# Mutating a minibinder against a TipAS domain protein

The target was a TipAS antibiotic-recognition domain-containing protein from Streptomyces.

Target sequence: MGTGAVGNSYEDECRRSLAEEQAKSLAGTNNWEHVDRERVHQDWDVLYREITPFLDGGSLPGDQQIQEFVRRHFDIVCRFYTPSREAYVGMSLFYAEDEAMRAFHDSYHPGLVEFLGAAIKVFAEQGSGFAPSAGEASA

Starting binder sequence: SREEERRRLMEALLKEMEEWEKIKHEPFKEAAEIIREKLEKGEPLTEEDIREIKRELGSKKYGGFVHILFALLLAIVLAQ

Modelled complex:
Amino acid sequence: MGTGAVGNSYEDECRRSLAEEQAKSLAGTNNWEHVDRERVHQDWDVLYREITPFLDGGSLPGDQQIQEFVRRHFDIVCRFYTPSREAYVGMSLFYAEDEAMRAFHDSYHPGLVEFLGAAIKVFAEQGSGFAPSAGEASA
Amino acid sequence: SREEERRRLMEALLKEMEEWEKIKHEPFKEAAEIIREKLEKGEPLTEEDIREIKRELGSKKYGGFVHILFALLLAIVLAQ
């Protein structure tokens, strides 16, 4: 904690940012009433099915084509609300740490959580379109 | 209030589960019952309640819909 908090502090910030930003968005949008549930379901399903051949083919998380898949994932998320960089990384942590979310992703491919999580982190470092977080506002 | 926010979110989660049940024809029996009971009593979800709800949510294939259900559940936890 007091020794610079490298890694653990950042990941805790990402987890917190995801939880807080989602809660605020739900409150501000009457629980995401504007989101087309069936279309989101279909688009996420198609995305996850389309990415799996690239995992089998040995693609790397930073590959341009993989980053195009992550942009599609990010765009689906943006239909709900525009996440901060930290909250979007927080989604990768959530996928890896929640047993139910891991099981859901494993149903598409056993390597999907790790692969997508790594690709999300690359996207968050290099991409644009993120909302500012409380930490960024104070920076 | 936080209590009003918690109640509204719990009701929203039930409504979301019911909408999905219409689409998939597969009910959320145990999770929905836990939420209804706590709403009737005006009580928060316990850690055990949350684990049981998550277990049922994770046992089903819902595509991107699982994200909505989990976001609502996490918002409830935050409001408690």

All structures and binding effects described here were computed, not measured.

## 1. Leu78 to Met

Leu78, in the binder's helix 4, grazed target Ala19, Glu20 and Ala23. Computed against the starting design, the Met variant was about flat for binding, so the start remained the incumbent. Met packed against Ala19 and Glu20, but the closer contact apparently added little.

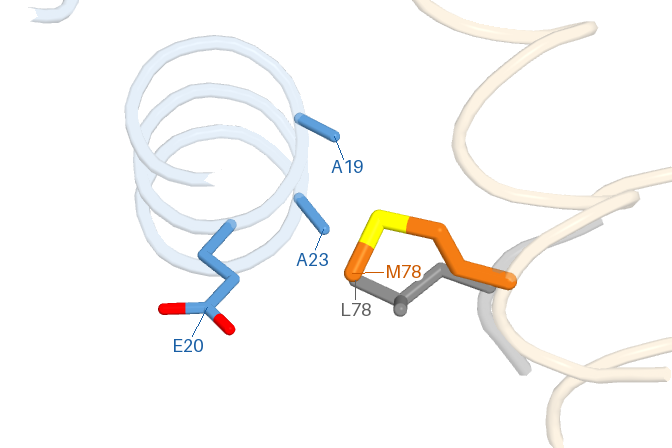
Leu78 to Met near target Ala19, Glu20 and Ala23, with the old side chain gray, the new one orange and target residues blue. Throughout, dashed lines are the polar contacts of just the one model drawn; some don't hold up in repeat predictions, and the text doesn't count them.

## 2. Gly58 to Gln and Gly64 to Trp

Gly58 in helix 3 brushed target Ala100 and Ala103, while Gly64 in helix 4 lay near target His41, Trp44 and Phe104. Modeling suggested that the binder lost much of its affinity with these mutations, and both were dropped. No reliable bound arrangement emerged. Either glycine may occupy a space too tight for a large side chain.

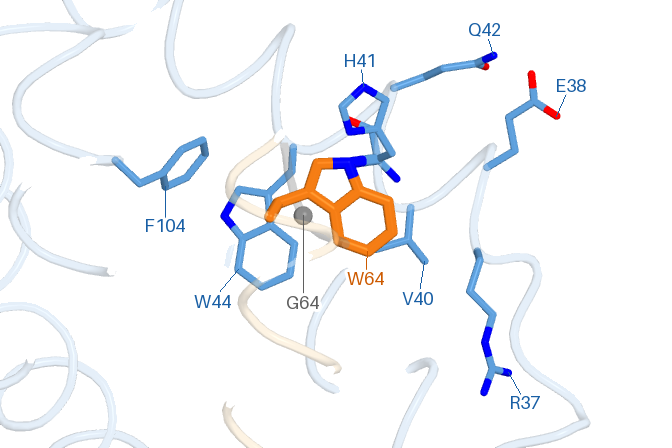
Gly64 to Trp among target His41, Trp44 and Phe104.

## 3. Tyr62 to Thr and Ala71 to His

Tyr62, in a binder loop, made a backbone hydrogen bond to target His41, and Ala71 in helix 4 rested on target Trp32. The variant was predicted to underperform the incumbent and was set aside.

His71 hydrogen-bonded to target Gln22 and packed against Trp32, Met91 and Phe94, but Thr62 made no lasting contact. Target His41 gained a backbone hydrogen bond from binder Gly64 and lost its packing with binder Trp20. The new contacts apparently did not repay this rearrangement, though neither mutation can be blamed alone.

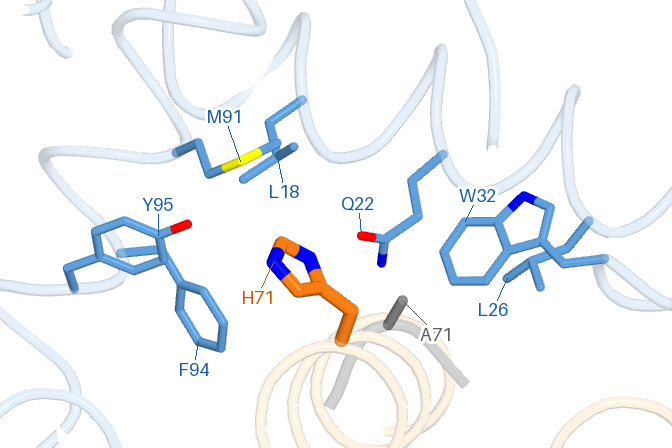
Ala71 to His with target Gln22, Trp32, Met91 and Phe94.

## 4. Leu78 to Gly

This mutation removed the helix 4 side chain that skimmed target Ala19, Glu20 and Ala23. Predicted engagement of the target persisted almost unchanged, and Leu stayed. Gly78 had no stable partner, while binder Lys61 now reached target Tyr108. With both Met and Gly tolerated, position 78 probably contributed little.

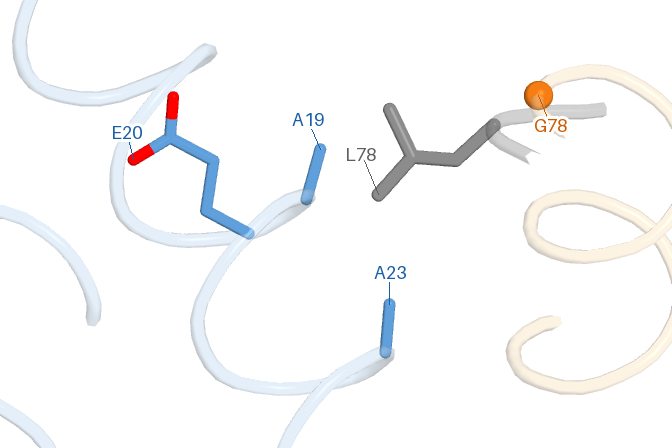
Leu78 to Gly beside target Ala19, Glu20 and Ala23.

## 5. Lys54 to Asn

Lys54 in helix 3 formed a salt bridge with target Asp98. The computed effect of Asn was negative for binding, so Lys was retained. Shorter and uncharged, Asn scarcely reached Asp98, suggesting that the charge pair mattered.

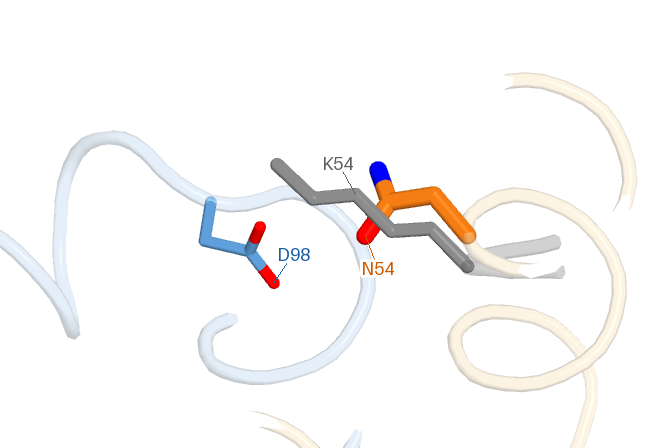
Lys54 to Asn opposite target Asp98.

## 6. Phe65 to Gln

Phe65 in helix 4 lay against target Arg37. Modeling suggested that with Gln the binder lost affinity, and the incumbent stood. Gln made only glancing contact with target Arg37 and His41, although binder Tyr62 gained packing against His41. A flexible amide probably could not replace the broad face that a ring offers arginine.

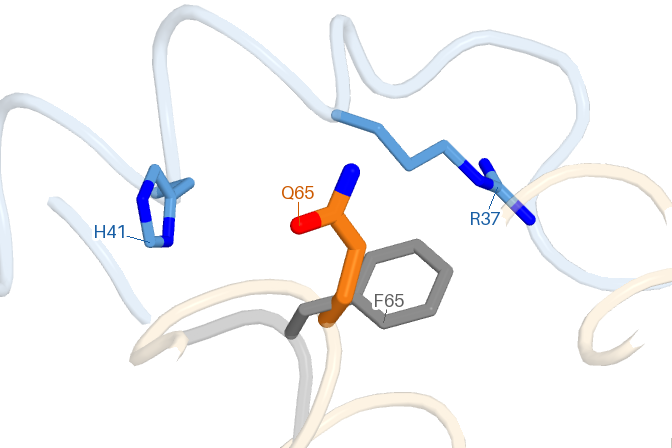
Phe65 to Gln beside target Arg37 and His41.

## 7. Glu16 to Arg

Glu16 in helix 1 both packed against target Arg37 and formed a salt bridge with it. The Arg variant fell far below the incumbent in predicted binding and was discarded. Its placement on the target was uncertain. Reversing the charge likely turned attraction into repulsion.

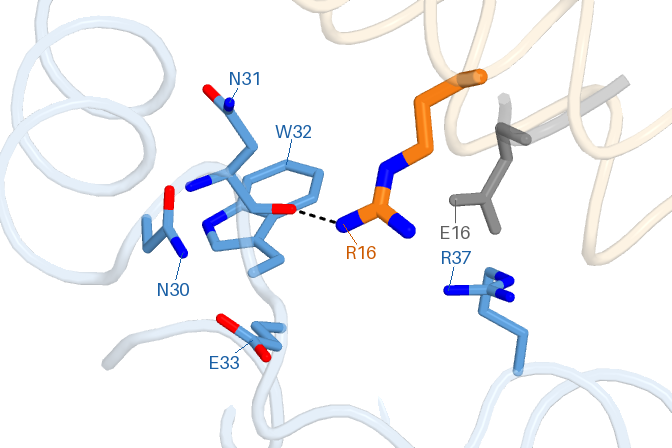
Glu16 to Arg near target Asn31, Glu33 and Arg37.

## 8. Gly58 to Tyr and Leu72 to Thr

Gly58 in helix 3 lightly touched target Ala100 and Ala103, and Leu72 in helix 4 leaned on target Leu26 and Asn31. Modeled engagement waned sharply, and neither mutation was kept. No dependable complex was obtained. Crowding at 58 would fit variant 2 as well, but the short, branched Thr could also have cost packing or helix stability.

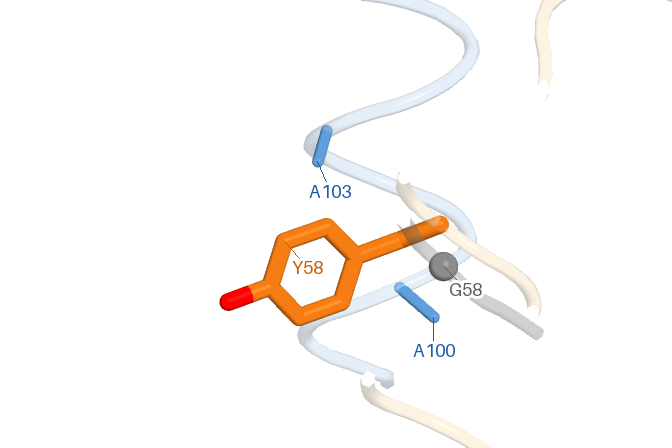
Gly58 to Tyr next to target Ala100 and Ala103.

## 9. Leu72 to Tyr and Leu74 to Arg

In helix 4, Leu72 contacted target Leu26 and Asn31, whereas Leu74 only grazed target Gln22. The pair of mutations was computed to be positive for binding, and this variant became the incumbent.

Tyr72 kept the same partners. Arg74 packed against target Leu18, Ala19 and Phe94 and hydrogen-bonded to Gln22. Arginine's long hydrocarbon stem and polar tip plausibly suited this mixed surface, but the contributions of the two mutations were not separated.

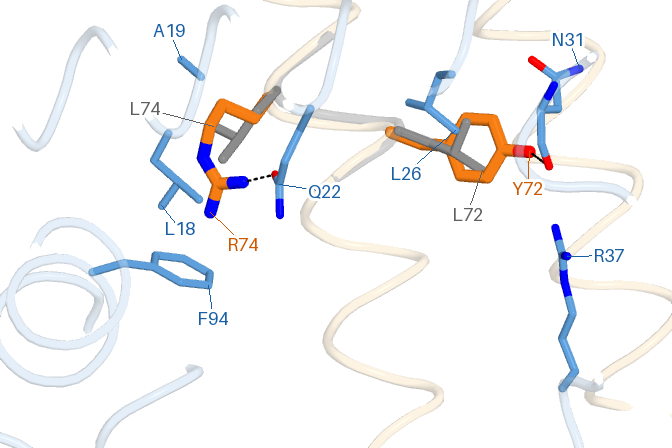
Leu72 to Tyr and Leu74 to Arg with target Leu18, Ala19, Gln22, Leu26, Asn31 and Phe94.

## 10. Ile23 to Lys

Ile23 in helix 1 sat against target Glu38. Modeling suggested that the binder gained affinity with Lys, which was carried forward. Lys23 held no consistent target contact in this model, but binder Trp20 gained packing against target Arg37. That packing, or a loose attraction between Lys and Glu38, may have helped.

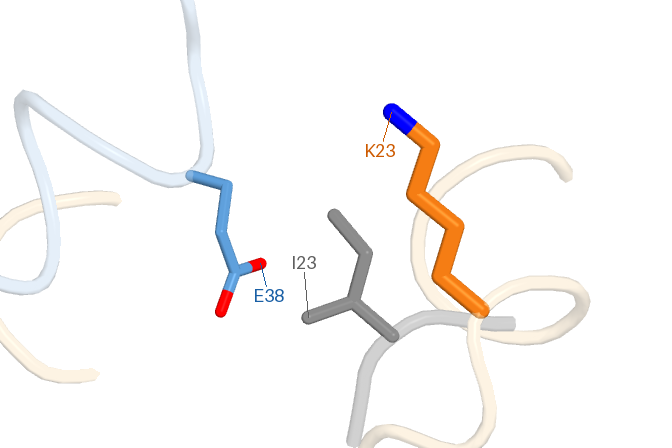
Ile23 to Lys near target Glu38.

## 11. Ala12 to Gly

In the incumbent, Ala12 of helix 1 only brushed target Asn31. The Gly variant was predicted to outperform the incumbent and replaced it. Gly touched Asn31 just as lightly, and binder Val66 lost its packing against target Phe104. These contacts did not explain the gain.

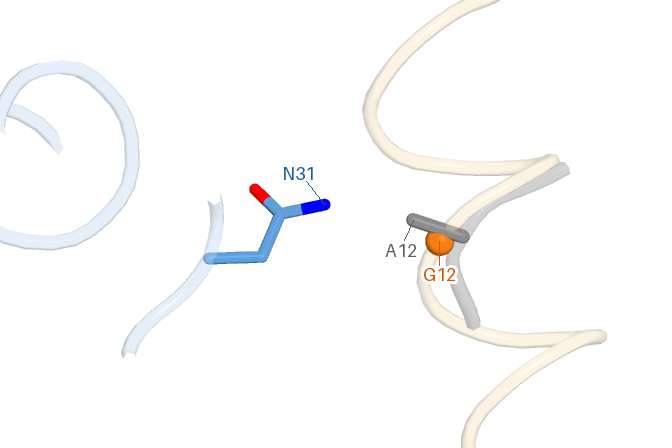
Ala12 to Gly beside target Asn31.

## 12. Gly64 to Tyr and Ala71 to Thr

In helix 4, Gly64 skimmed target Val40, His41 and Trp44, and Ala71 fitted against target Gln22 and Trp32. Predicted engagement fell steeply, and the variant was rejected.

Tyr64 packed against target Val40, Trp44 and Phe80, and Thr71 added a hydrogen bond to Gln22. However, binder Tyr62 and Phe65 lost their packing with target His41, and binder His25 lost its hydrogen bond to target Glu38. Added bulk at either site may have displaced these contacts.

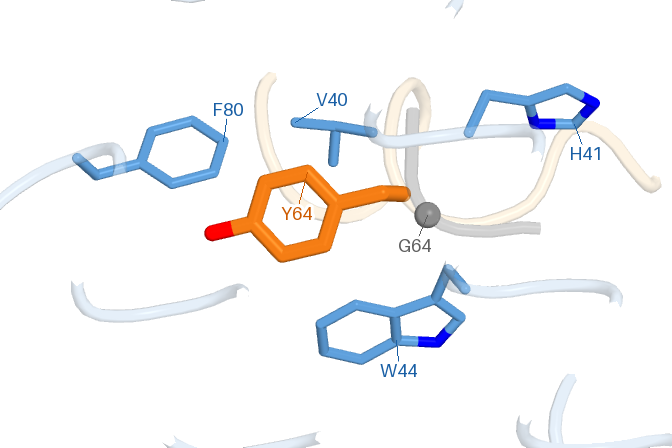
Gly64 to Tyr among target Val40, His41, Trp44 and Phe80.

## 13. Phe65 to Ile

Phe65 in helix 4 now covered both Arg37 and His41 of the target. Computed against the incumbent, Ile was negative for binding and was not adopted. It hardly reached either residue. Taken with the Gln result, this suggested that the ring's shape and reach mattered beyond hydrophobicity alone.

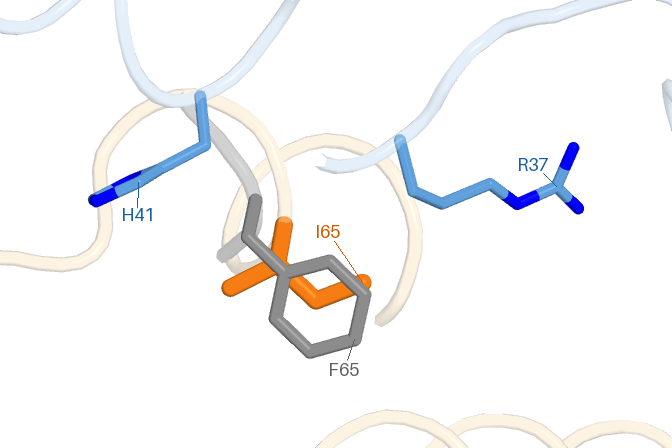
Phe65 to Ile facing target Arg37 and His41.

## 14. Lys24 to His and Tyr62 to Pro

Of these binder loop residues, Lys24 had no regular partner and Tyr62 rested on target His41. Modeling suggested that the binder roughly retained its affinity, so the incumbent stayed.

His24 hydrogen-bonded to target Glu38 as binder His25 let go of it, and Pro62 made a backbone hydrogen bond to His41. Binder Val66 gained packing with target Met101 and Phe104, while binder Trp20 lost target Arg37. The exchanges seemingly balanced.

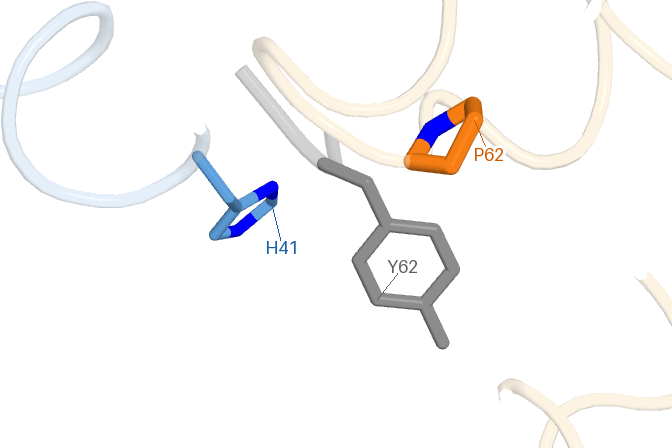
Tyr62 to Pro beside target His41.

## 15. Glu16 to Gln

This helix 1 mutation preserved the size of Glu16, the salt-bridge partner of target Arg37, but removed its charge. The variant was predicted to underperform the incumbent by a wide margin, and Glu remained.

Gln still hydrogen-bonded to Arg37, but binder Arg8 lost its hydrogen bond to target Asn31, and binder Trp20 came away from target Arg37 and Glu38. Together with variant 7, this implied that the negative charge helped anchor helix 1.

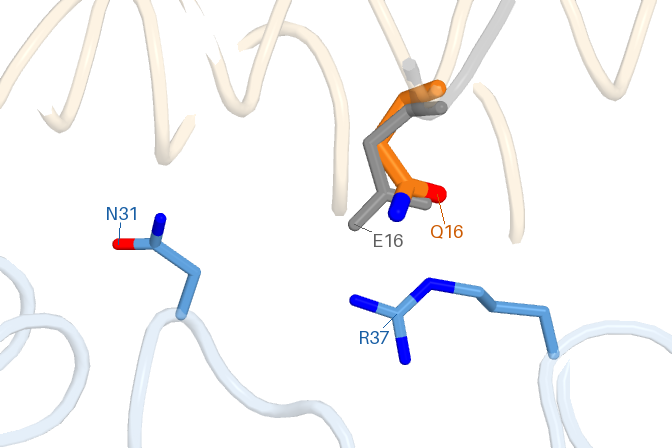
Glu16 to Gln with target Asn31 and Arg37.

## 16. Phe65 to His and Ala71 to Ile

Within helix 4, Phe65 met target Arg37 and His41, and Ala71 met target Gln22 and Trp32. Computed engagement weakened greatly, and both mutations were dropped. The binder could not be placed with confidence. A smaller, more polar ring at 65, crowding at 71, or both could have been responsible.

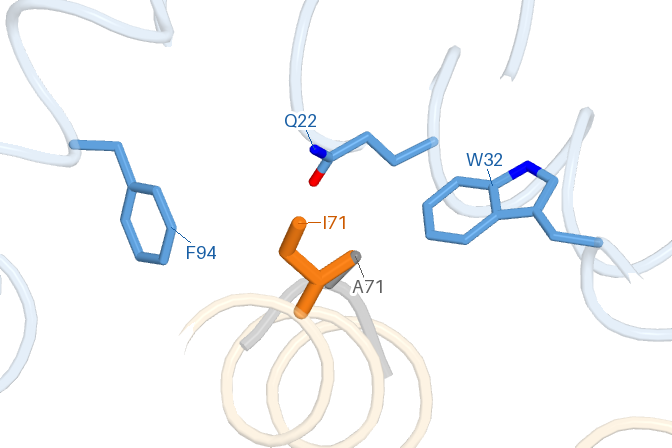
Ala71 to Ile near target Gln22, Trp32 and Phe94.

## 17. Gly63 to Trp

Gly63, in a binder loop, made slight contact with target His41 and Phe104. The computed effect of Trp was negative for binding, leaving the incumbent in place. Trp63 packed against target Phe104 and Tyr108, but binder Trp20 lost its packing with target Arg37, Glu38 and His41. Accommodating the new ring probably cost more than it returned.

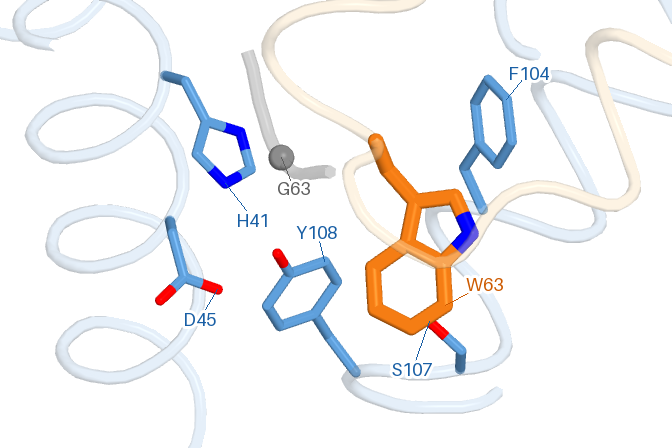
Gly63 to Trp with target His41, Phe104 and Tyr108.

## What the predictions favored

The best design was variant 11, carrying Ala12 to Gly, Ile23 to Lys, Leu72 to Tyr and Leu74 to Arg. It was predicted to bind far better than the start, with a confidently modeled interface.

Final binder sequence: SREEERRRLMEGLLKEMEEWEKKKHEPFKEAAEIIREKLEKGEPLTEEDIREIKRELGSKKYGGFVHILFAYLRAIVLAQ

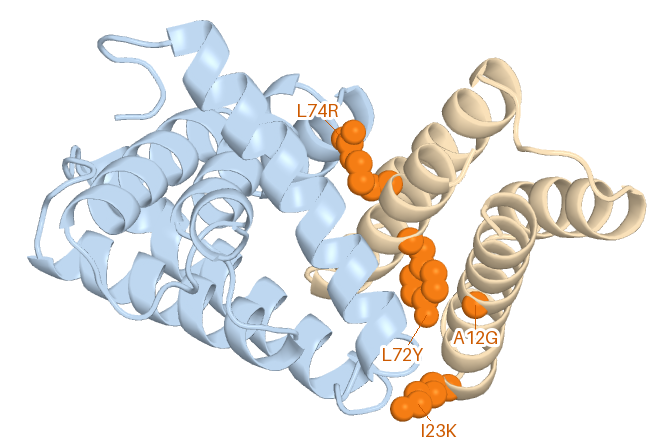
The whole final complex, with the target pale blue, the binder pale orange and side chains that differ from the start as orange spheres.

Helix 4 supplied much of the modeled interface. Its His67 hydrogen-bonded to target Tyr95 and packed against Trp44 and Met101, Ile68 met target Trp32, Arg37 and Phe80, and Phe70 met target Phe94, Ala100 and Met101. These three binder residues were never mutated, so their importance was inferred from contacts alone, as was that of Trp20 in helix 1.

The predictions favored an acidic side chain at binder position 16 for target Arg37, a basic one at 54 for target Asp98, and a phenyl ring at 65 over target Arg37 and His41. They also favored Tyr72 with Arg74, Gly12 for unclear reasons, and Lys23, which did pack against target Glu38 in the final model. Position 78 was tolerant.

They disfavored removing either salt bridge, replacing Phe65, or placing Trp at 63. Every variant that enlarged Gly58, Gly64 or Ala71 also fared worse, although each carried a second mutation. Small residues remained the safer choice there, since added bulk repeatedly came with lost contacts elsewhere or an uncertain fit.